Interviewer: The surface this minibinder covers on archease from Methanococcales centres on a helix that mixes acidic and hydrophobic side chains, with strands and loops on either side.

The target sequence is MYEYFETMADMGIIAKGNTLNEAFSESAKALTNLMVDINTIEKKIKKQFTISSEDEYSLLYDFLTELLILIDSEFSLFCQYDIDITVHKNNENEQEYILKCVAYGEELDKTKHQPKEEVKAITYHKMEIKNDNNEYNIRFIVDL

The 64-residue starting binder is RVLRYTGDPEGYRFLDERQAEAIAAVREYFRARGADSPEDREEARRRIERIERNFAGLRERASR

Backbone model:
């Protein structure tokens, strides 16, 4: 007889803000700081992108996932995230969340930006977005 | 099916096209620098694998 057990490197993140925009920004900063010391990143370039999703949870997942993709594909790191989230009704009268992000950072420099953790993916596992007295609390877990 | 990424000119288009562009950007980065050491090849592979995993997740979300 034999059995299996799971061992998995995970990291939980809690991010807070006075607005949903701020809480999303803090989530992105926390993710960045897992990978490199965010304080070593200078604001030399910017990248803009837009995400559209049906709810706050999918919006967070898609936003953070796009950030991972941009970091890997543009060989760049970001330290500031200006975020504007709006909610609309689409043509079928369904809720649509639109996130516009301007990310500020610089190209990766191996002599300056020391790697910390490799983040493989964002997960929905135990993801939580709560607003309590105008304080947004975001919890999410990433795979390392 | 409704795609998560809009046709915004600064946003993203079709997931397949966006994934191909991201992977091509990784390959072009190393090609343009003449970076072909075993270490460079491993780094390129790691970035491409992460991109592929992340787009698989986006496709799962988009299929709802």
């Amino acid at each position: 007889m034999y059995e299996y057990f799971e061992t998995m490197a995970d990291m939980g993140i809690i991010a807070k803000g006075n607005t949903l925009n701020e809480a999303f920004s803090e989530s992105a900063k926390a993710l960045t700081n897992l990978m490199v010391d965010i304080n070593t990143i200078e604001k030399k370039i910017k990248k803009q992108f837009t995400i559209s999703s049906e709810d706050e949870y999918s919006l967070l997942y898609d936003f953070l996932t796009e950030l991972l993709i941009l970091i890997d594909s543009e060989f760049s790191l970001f330290c500031q995230y200006d975020i504007d989230i709006t909610v609309h009704k689409n043509n079928e009268n369904e809720q649509e969340y639109i996130l516009k992000c301007v990310a500020y950072g610089e190209e990766l420099d191996k002599t300056k930006h020391q790697p910390k953790e490799e983040v493989k993916a964002i997960t929905y596992h135990k993801m939580e977005i709560k607003n309590d007295n105008n304080e947004y609390n975001i919890r999410f877990i990433v795979d390392l | 099916r409704v795609l998560r990424y809009t046709g915004d000119p600064e946003g993203y288009r079709f997931l397949d096209e966006r994934q191909a562009e991201a992977i091509a950007a990784v390959r072009e980065y190393f090609r343009a620098r003449g970076a072909d050491s075993p270490e460079d090849r491993e780094e390129a592979r790691r970035r491409i694998e992460r991109i592929e995993r992340n787009f698989a997740g986006l496709r799962e979300r988009a299929s709802r």

How do they meet?

Designer: The binder's second helix lies along the target from Ser58 to Phe75, while its first helix reaches target Glu66 and Phe75. All structures and binding changes here are computed, and none is confirmed by measurement. Each variant is made from, and compared with, the best design so far, the incumbent.

Interviewer: What does p.Ile51Lys do? Binder Ile51, in the second helix, rests against target Asp72 and Ser73.

Designer: Predicted binding is far weaker, and the variant has no reliable placement on the target. Lysine might seem a good partner for aspartate, but this position probably needs a compact hydrophobic side chain, and burying a charge is costly.

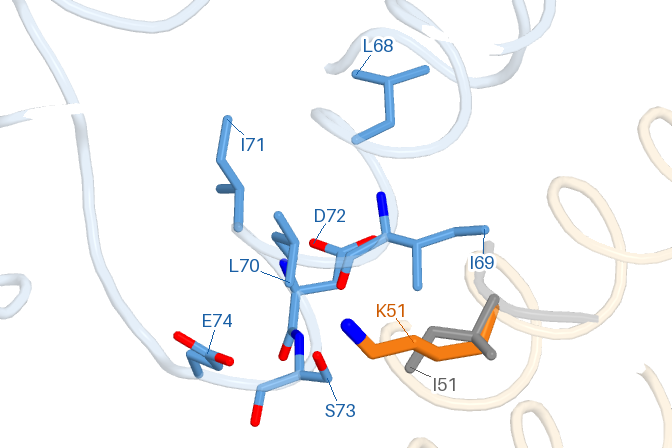
The p.Ile51Lys mutation overlaid on the earlier pose near target Asp72 and Ser73, with the old side chain gray, the new one orange and target residues blue. Each close-up shows one of several predicted models, with close polar atoms joined by dashes; only those that persist from model to model count as bonds in the text.

Interviewer: And p.Glu10Ala? This first-helix glutamate has no lasting contact with the target.

Designer: The variant scores above the start and becomes the incumbent. Alanine makes no steady contact either, but binder Arg53 now meets target Asp143, and binder Asn54 hydrogen-bonds to the backbone of target Lys120. The effect looks indirect, perhaps through a steadier helix or less negative charge near an acidic target.

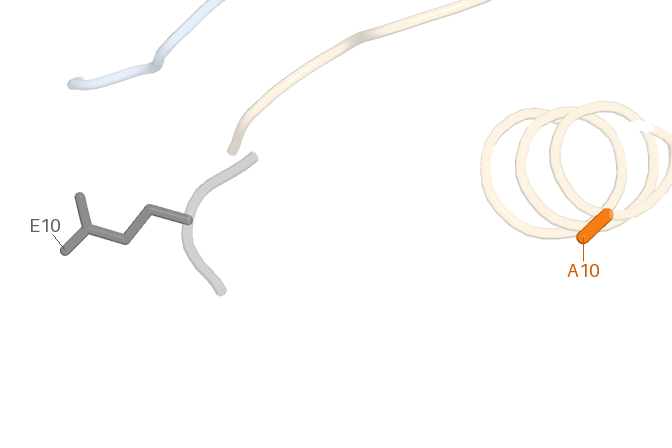
The p.Glu10Ala mutation, with the old binder overlaid on the new pose and no target residue close enough to draw.

Interviewer: Binder Ala22, in the first helix, grazes target Ile69 and Ser73. What about p.Ala22Asn?

Designer: It is expected to hurt badly. No dependable complex emerges, so contacts cannot explain it. Asparagine is a poorer helix former than alanine, which may contribute.

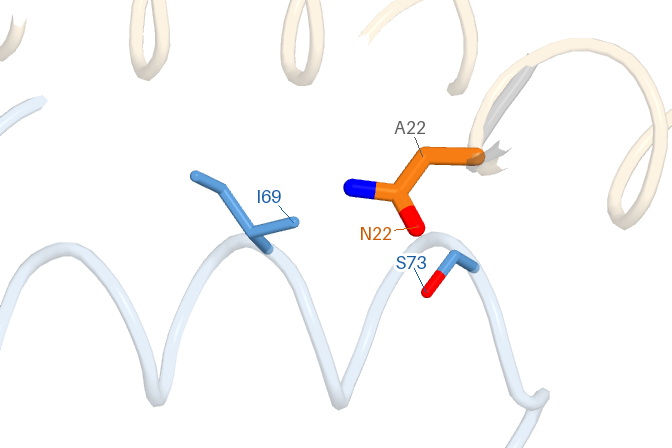
The p.Ala22Asn mutation overlaid on the earlier pose beside target Ile69 and Ser73.

Interviewer: One turn along, binder Ala25 just brushes target Ser73. How does p.Ala25Leu fare?

Designer: The modelled interaction gets stronger, and the mutation is carried forward. Leucine settles against target Ser73, although binder Arg53 loses its packing with target Lys120. The longer side chain probably fills space that alanine leaves open.

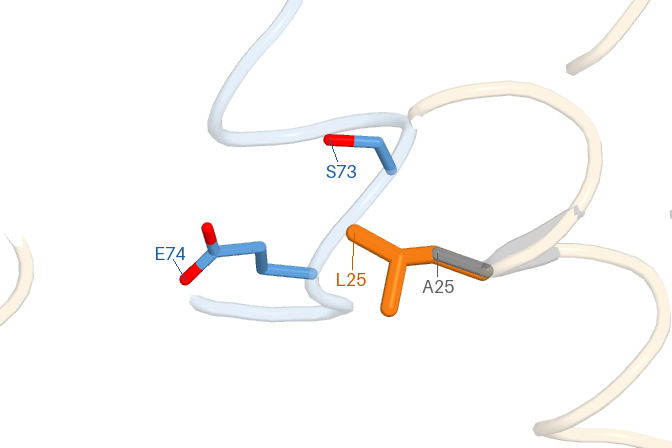
The p.Ala25Leu mutation beside target Ser73 and Glu74.

Interviewer: What of p.Arg1Gln with p.Arg64Tyr, at the binder's two ends? Arg1 has no steady partner, and Arg64 only skims target Tyr124.

Designer: The pair scores far below the incumbent, with no trustworthy pose. Such sparse contacts don't explain that. Losing two positive charges against an acidic surface could matter, but neither mutation can be singled out.

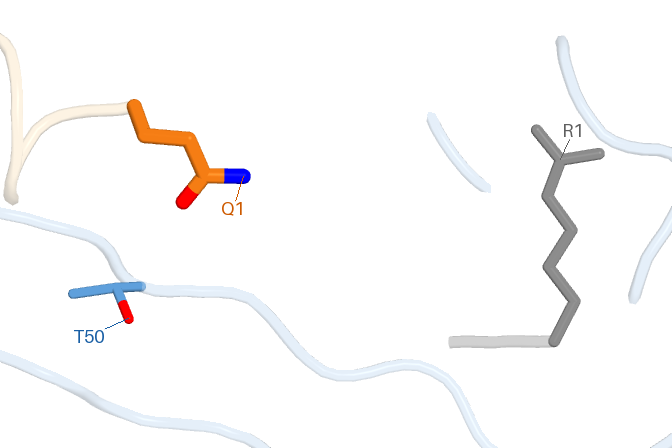
The p.Arg1Gln mutation overlaid on the earlier pose near target Thr50.

Interviewer: Take p.Arg50Ala with p.Arg61Asn, in the second helix. What do those arginines touch, and what happens?

Designer: Binder Arg50 packs and forms salt bridges with target Asp72 and Glu118. Binder Arg61 bridges to target Glu54 and Asp62, hydrogen-bonds to Ser58 and lies against Tyr61 and Tyr124. The variant is predicted to bind far more weakly and cannot be placed with confidence. Removing charge pairs at two separate acidic patches is the likely cause, though each mutation's share is unknown.

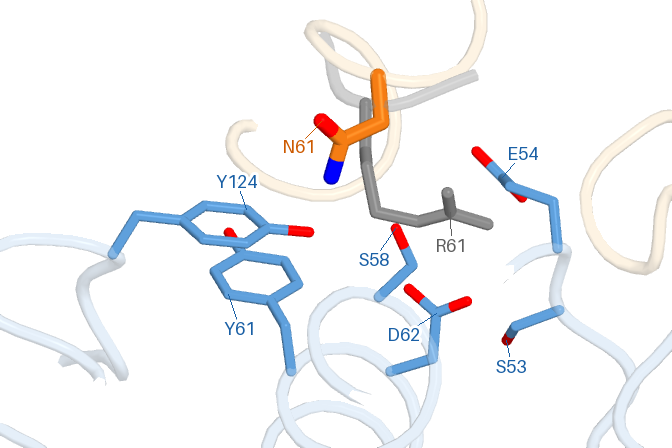
The p.Arg61Asn mutation overlaid on the earlier pose among target Glu54, Ser58, Asp62 and Tyr124.

Interviewer: Binder Glu43, in the same helix, forms a salt bridge with target Lys110. What follows from p.Glu43Lys?

Designer: Predicted binding is much weaker, and the binder's position becomes uncertain. The reversal presumably turns attraction into repulsion. Even on a largely acidic target, the local partner matters when choosing a charge.

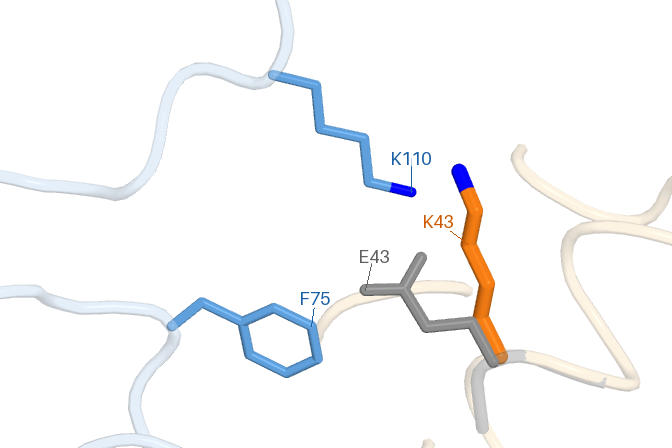
The p.Glu43Lys mutation overlaid on the earlier pose near target Lys110 and Phe75.

Interviewer: How about p.Thr6Leu with p.Leu58Gln? Binder Thr6, in a loop, lightly touches target Thr50, while Leu58, in the second helix, sits against target Asp62 and Thr65.

Designer: Together they are expected to hurt greatly, and no convincing arrangement appears. Polar glutamine may spoil the leucine's close fit, but the loop mutation could also contribute.

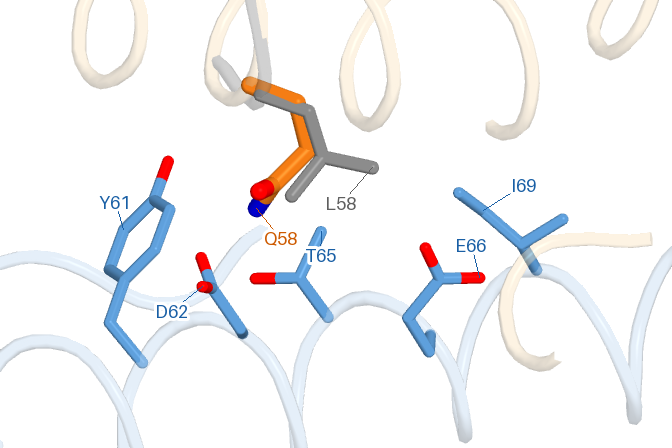
The p.Leu58Gln mutation overlaid on the earlier pose near target Tyr61, Asp62 and Thr65.

Interviewer: And p.Arg64Met alone, at the binder terminus that skims target Tyr124?

Designer: Predicted binding is about the same, so the incumbent stays. Methionine finds no steady contact. This arginine seems dispensable, which suggests that the earlier terminal pair suffers from the tyrosine, the change at position 1, or their combination.

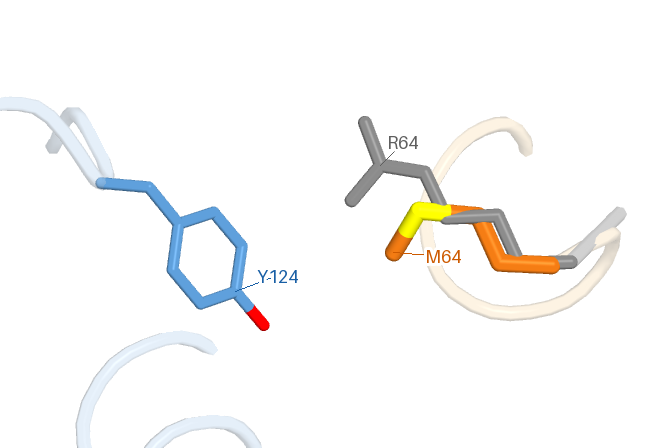
The p.Arg64Met mutation near target Tyr124.

Interviewer: What does p.Arg61Gly do? That binder arginine pairs with target Glu54 and Asp62 and leans on the nearby tyrosines.

Designer: The modelled interaction gets far weaker. Glycine holds no contact, the binder shifts, and its Arg53 leaves target Asp143. Arginine probably anchors this end through both its charged tip and its long stem, and glycine may also loosen the helix.

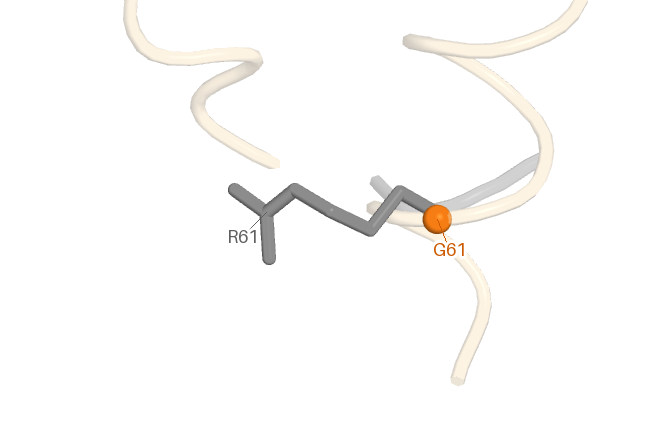
The p.Arg61Gly mutation, with the old binder overlaid on the new pose and no target residue close enough to draw.

Interviewer: Binder Pro9, at the start of the first helix, has no regular target partner. What about p.Pro9His?

Designer: It scores about level with the incumbent and is not kept. Histidine grazes target Ser52, apparently too lightly to matter.

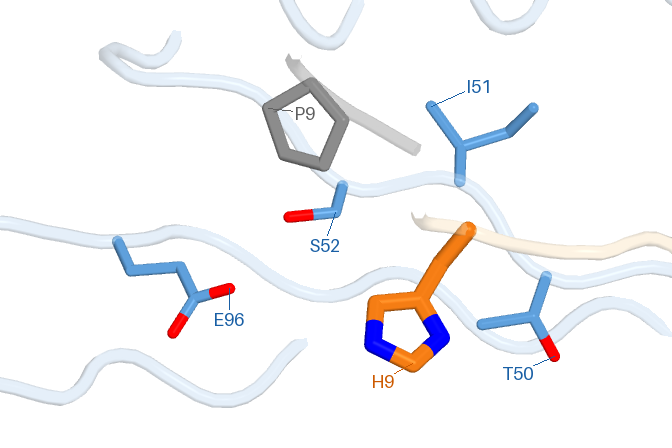
The p.Pro9His mutation near target Ser52 and Glu96, with the old binder overlaid on the new pose.

Interviewer: Suppose p.Pro9Gln comes with p.Ala22His, replacing that proline and the alanine that grazes target Ile69 and Ser73.

Designer: Predicted binding is essentially unchanged, and neither is carried forward. Glutamine has no steady contact. Histidine nestles against both target residues and hydrogen-bonds to Ser73, which binder Val26 now also meets. Added contacts evidently need not bring a gain. Since histidine fits here, size alone is unlikely to explain the asparagine result.

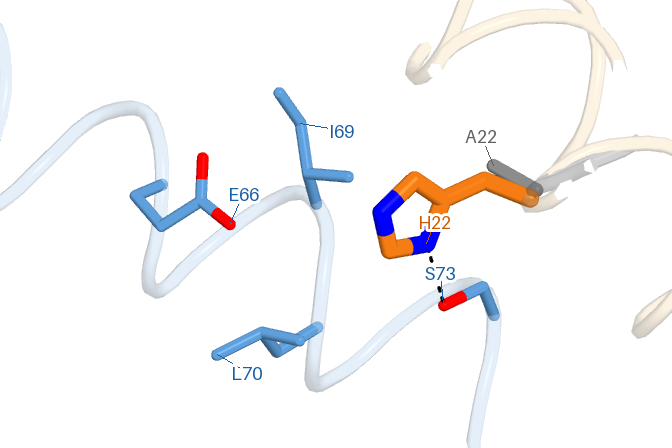
The p.Ala22His mutation beside target Ile69 and Ser73.

Interviewer: Binder Arg47, in the second helix, lies against target Phe75, forms a salt bridge with Asp72 and hydrogen-bonds to the backbone of Ile71 and Asp72. How does p.Arg47Met compare?

Designer: It is predicted to bind more weakly. Methionine keeps the packing against target Asp72 and Phe75 but loses the polar bonds, and binder Arg50 stops packing against Asp72. Methionine seems to stand in for arginine's stem without replacing its tip.

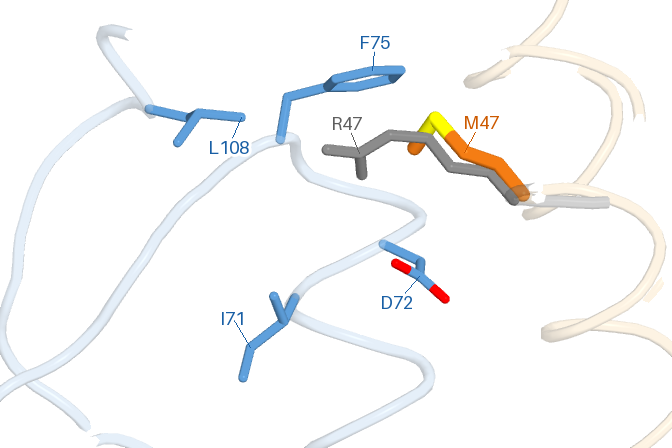
The p.Arg47Met mutation among target Ile71, Asp72 and Phe75.

Interviewer: Target Phe75 also contacts Val26 of the binder's first helix. What happens with p.Val26Ser?

Designer: The variant scores far below the incumbent. Serine only brushes target Asp72, Ser73 and Phe75, and the binder moves. Its Arg47 loses the backbone bond to target Asp72, and its Arg53 leaves target Ala121 and Asp143. Valine's hydrophobic fit against the ring probably helps hold the whole binder in position.

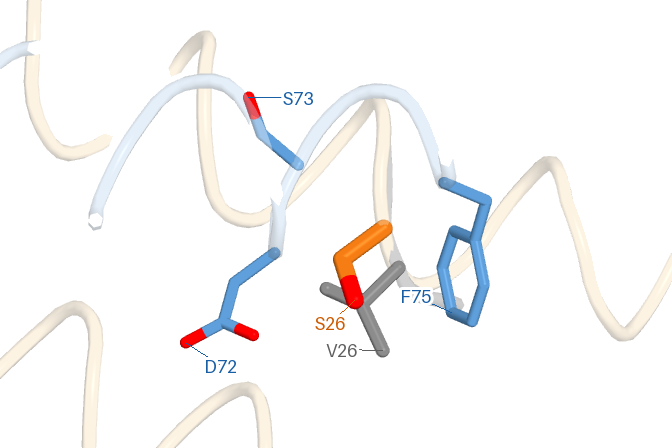
The p.Val26Ser mutation near target Asp72, Ser73 and Phe75.

Interviewer: And p.Leu25Phe with p.Phe55Lys? Binder Leu25 rests on target Ser73, and Phe55, in the second helix, covers target Ile69.

Designer: The modelled interaction gets much weaker, with no well-defined complex. Putting a charge against hydrophobic Ile69 is a plausible cause, but the bulky ring at binder position 25 cannot be ruled out.

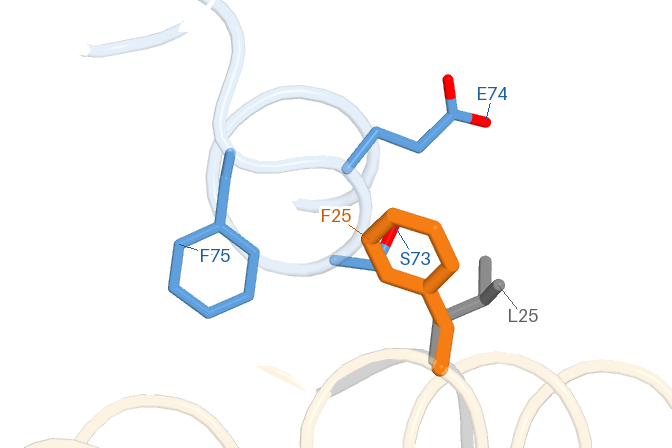
The p.Leu25Phe mutation overlaid on the earlier pose beside target Ser73, Glu74 and Phe75.

Interviewer: What about p.Arg50Glu, where the binder's arginine bridges target Asp72 and Glu118?

Designer: It is expected to hurt severely, and no reliable pose remains. A glutamate between two acidic side chains would likely be repelled by both.

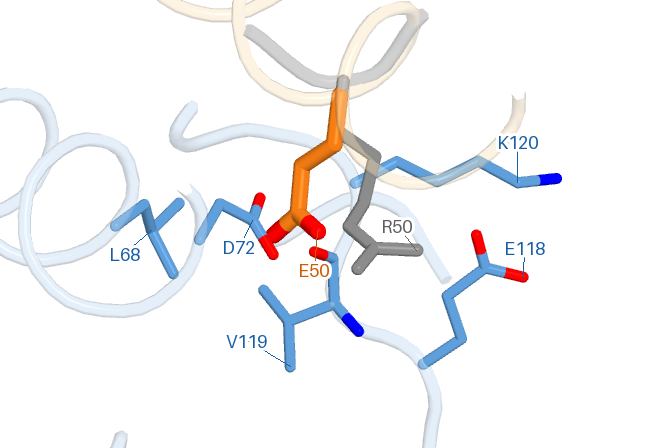
The p.Arg50Glu mutation overlaid on the earlier pose near target Asp72 and Glu118.

Interviewer: And p.Arg50Tyr, facing the same two target residues?

Designer: Predicted binding is again far weaker. Tyrosine lies against target Lys120 instead, the pose changes, and binder Arg47 loses its packing with target Asp72. A large neutral side chain does not substitute, so the positive charge appears to be what this site favors.

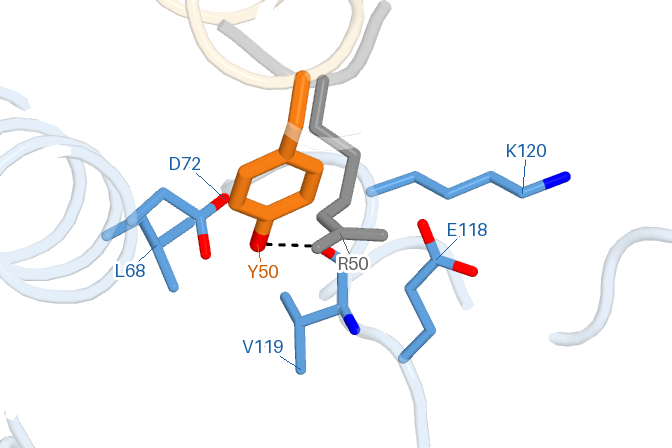
The p.Arg50Tyr mutation among target Asp72, Glu118 and Lys120.

Interviewer: How does p.Asp8Thr with p.Leu25Arg fare? Binder Asp8, in a loop, has no steady contact, and Leu25 rests on target Ser73.

Designer: This variant is predicted to bind more tightly and becomes the incumbent. Binder Arg25 keeps the Ser73 contact and adds a salt bridge to target Glu74, while Thr8 has no steady partner. The binder's N-terminal loop also engages a target strand: Val2 meets target Ser52, Leu3 meets target Ile51, and Arg4 hydrogen-bonds to target Ser52. The new bridge, the seated loop or both may be responsible, so neither mutation gets sole credit.

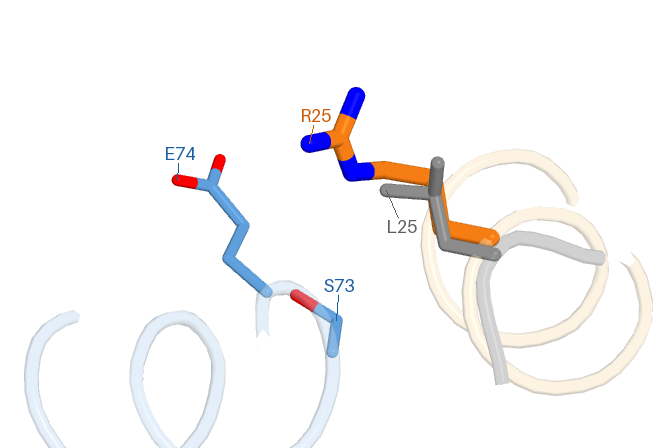
The p.Leu25Arg mutation beside target Ser73 and Glu74.

Interviewer: Binder Leu58 now sits against target Tyr61, Asp62 and Thr65. What does p.Leu58Ser do?

Designer: It scores below the incumbent. Serine only just reaches target Thr65. Binder Val2 also leaves target Thr50 and Ser52, and binder Leu3 loses its backbone hydrogen bond with Ser52. Leucine's hydrophobic bulk probably fills this site and may help seat the loop.

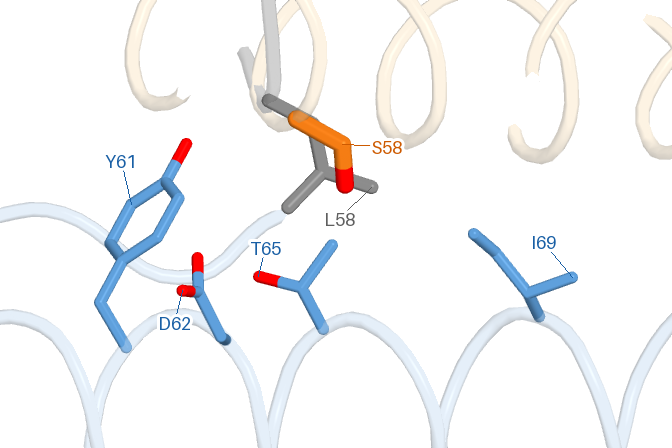
The p.Leu58Ser mutation near target Tyr61, Asp62 and Thr65.

Interviewer: Which variant ranks highest overall?

Designer: The one carrying p.Asp8Thr, p.Glu10Ala and p.Ala25Arg relative to the start. Its predicted binding is far stronger than the start's, and its interface is modelled with confidence.

Its sequence is RVLRYTGTPAGYRFLDERQAEAIARVREYFRARGADSPEDREEARRRIERIERNFAGLRERASR

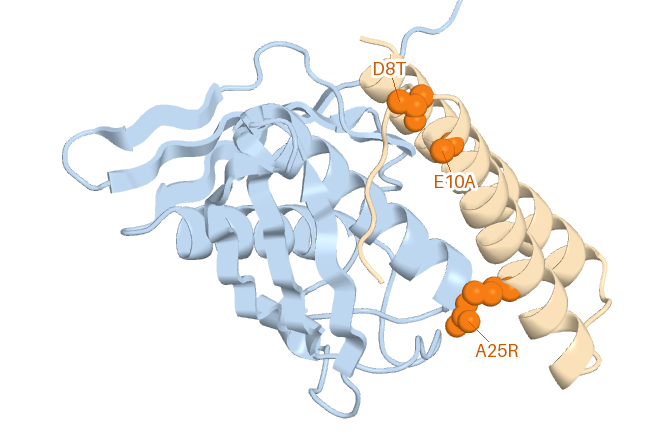
The whole final complex, with the target pale blue, the binder pale orange and side chains that differ from the start as orange spheres.

Interviewer: So what does this target want from a binder?

Designer: The predictions favor matched charges around a hydrophobic centre. Binder arginines at 47, 50 and 61 serve target Asp72, Glu118, Glu54 and Asp62, while binder Glu43 answers target Lys110. Hydrophobic side chains are favored at binder positions 26, against target Phe75, and 51 and 58, along the target helix. The same probably holds at 55, though that evidence comes from a paired mutation.

At the edge, they favor a long side chain at binder position 25, with arginine able to reach target Glu74, and alanine over glutamate at 10. The top variant also lays its N-terminal loop along target Thr50 to Ser52. They argue against reversing or removing the paired charges, putting polar residues into the hydrophobic contacts, and placing asparagine at binder position 22.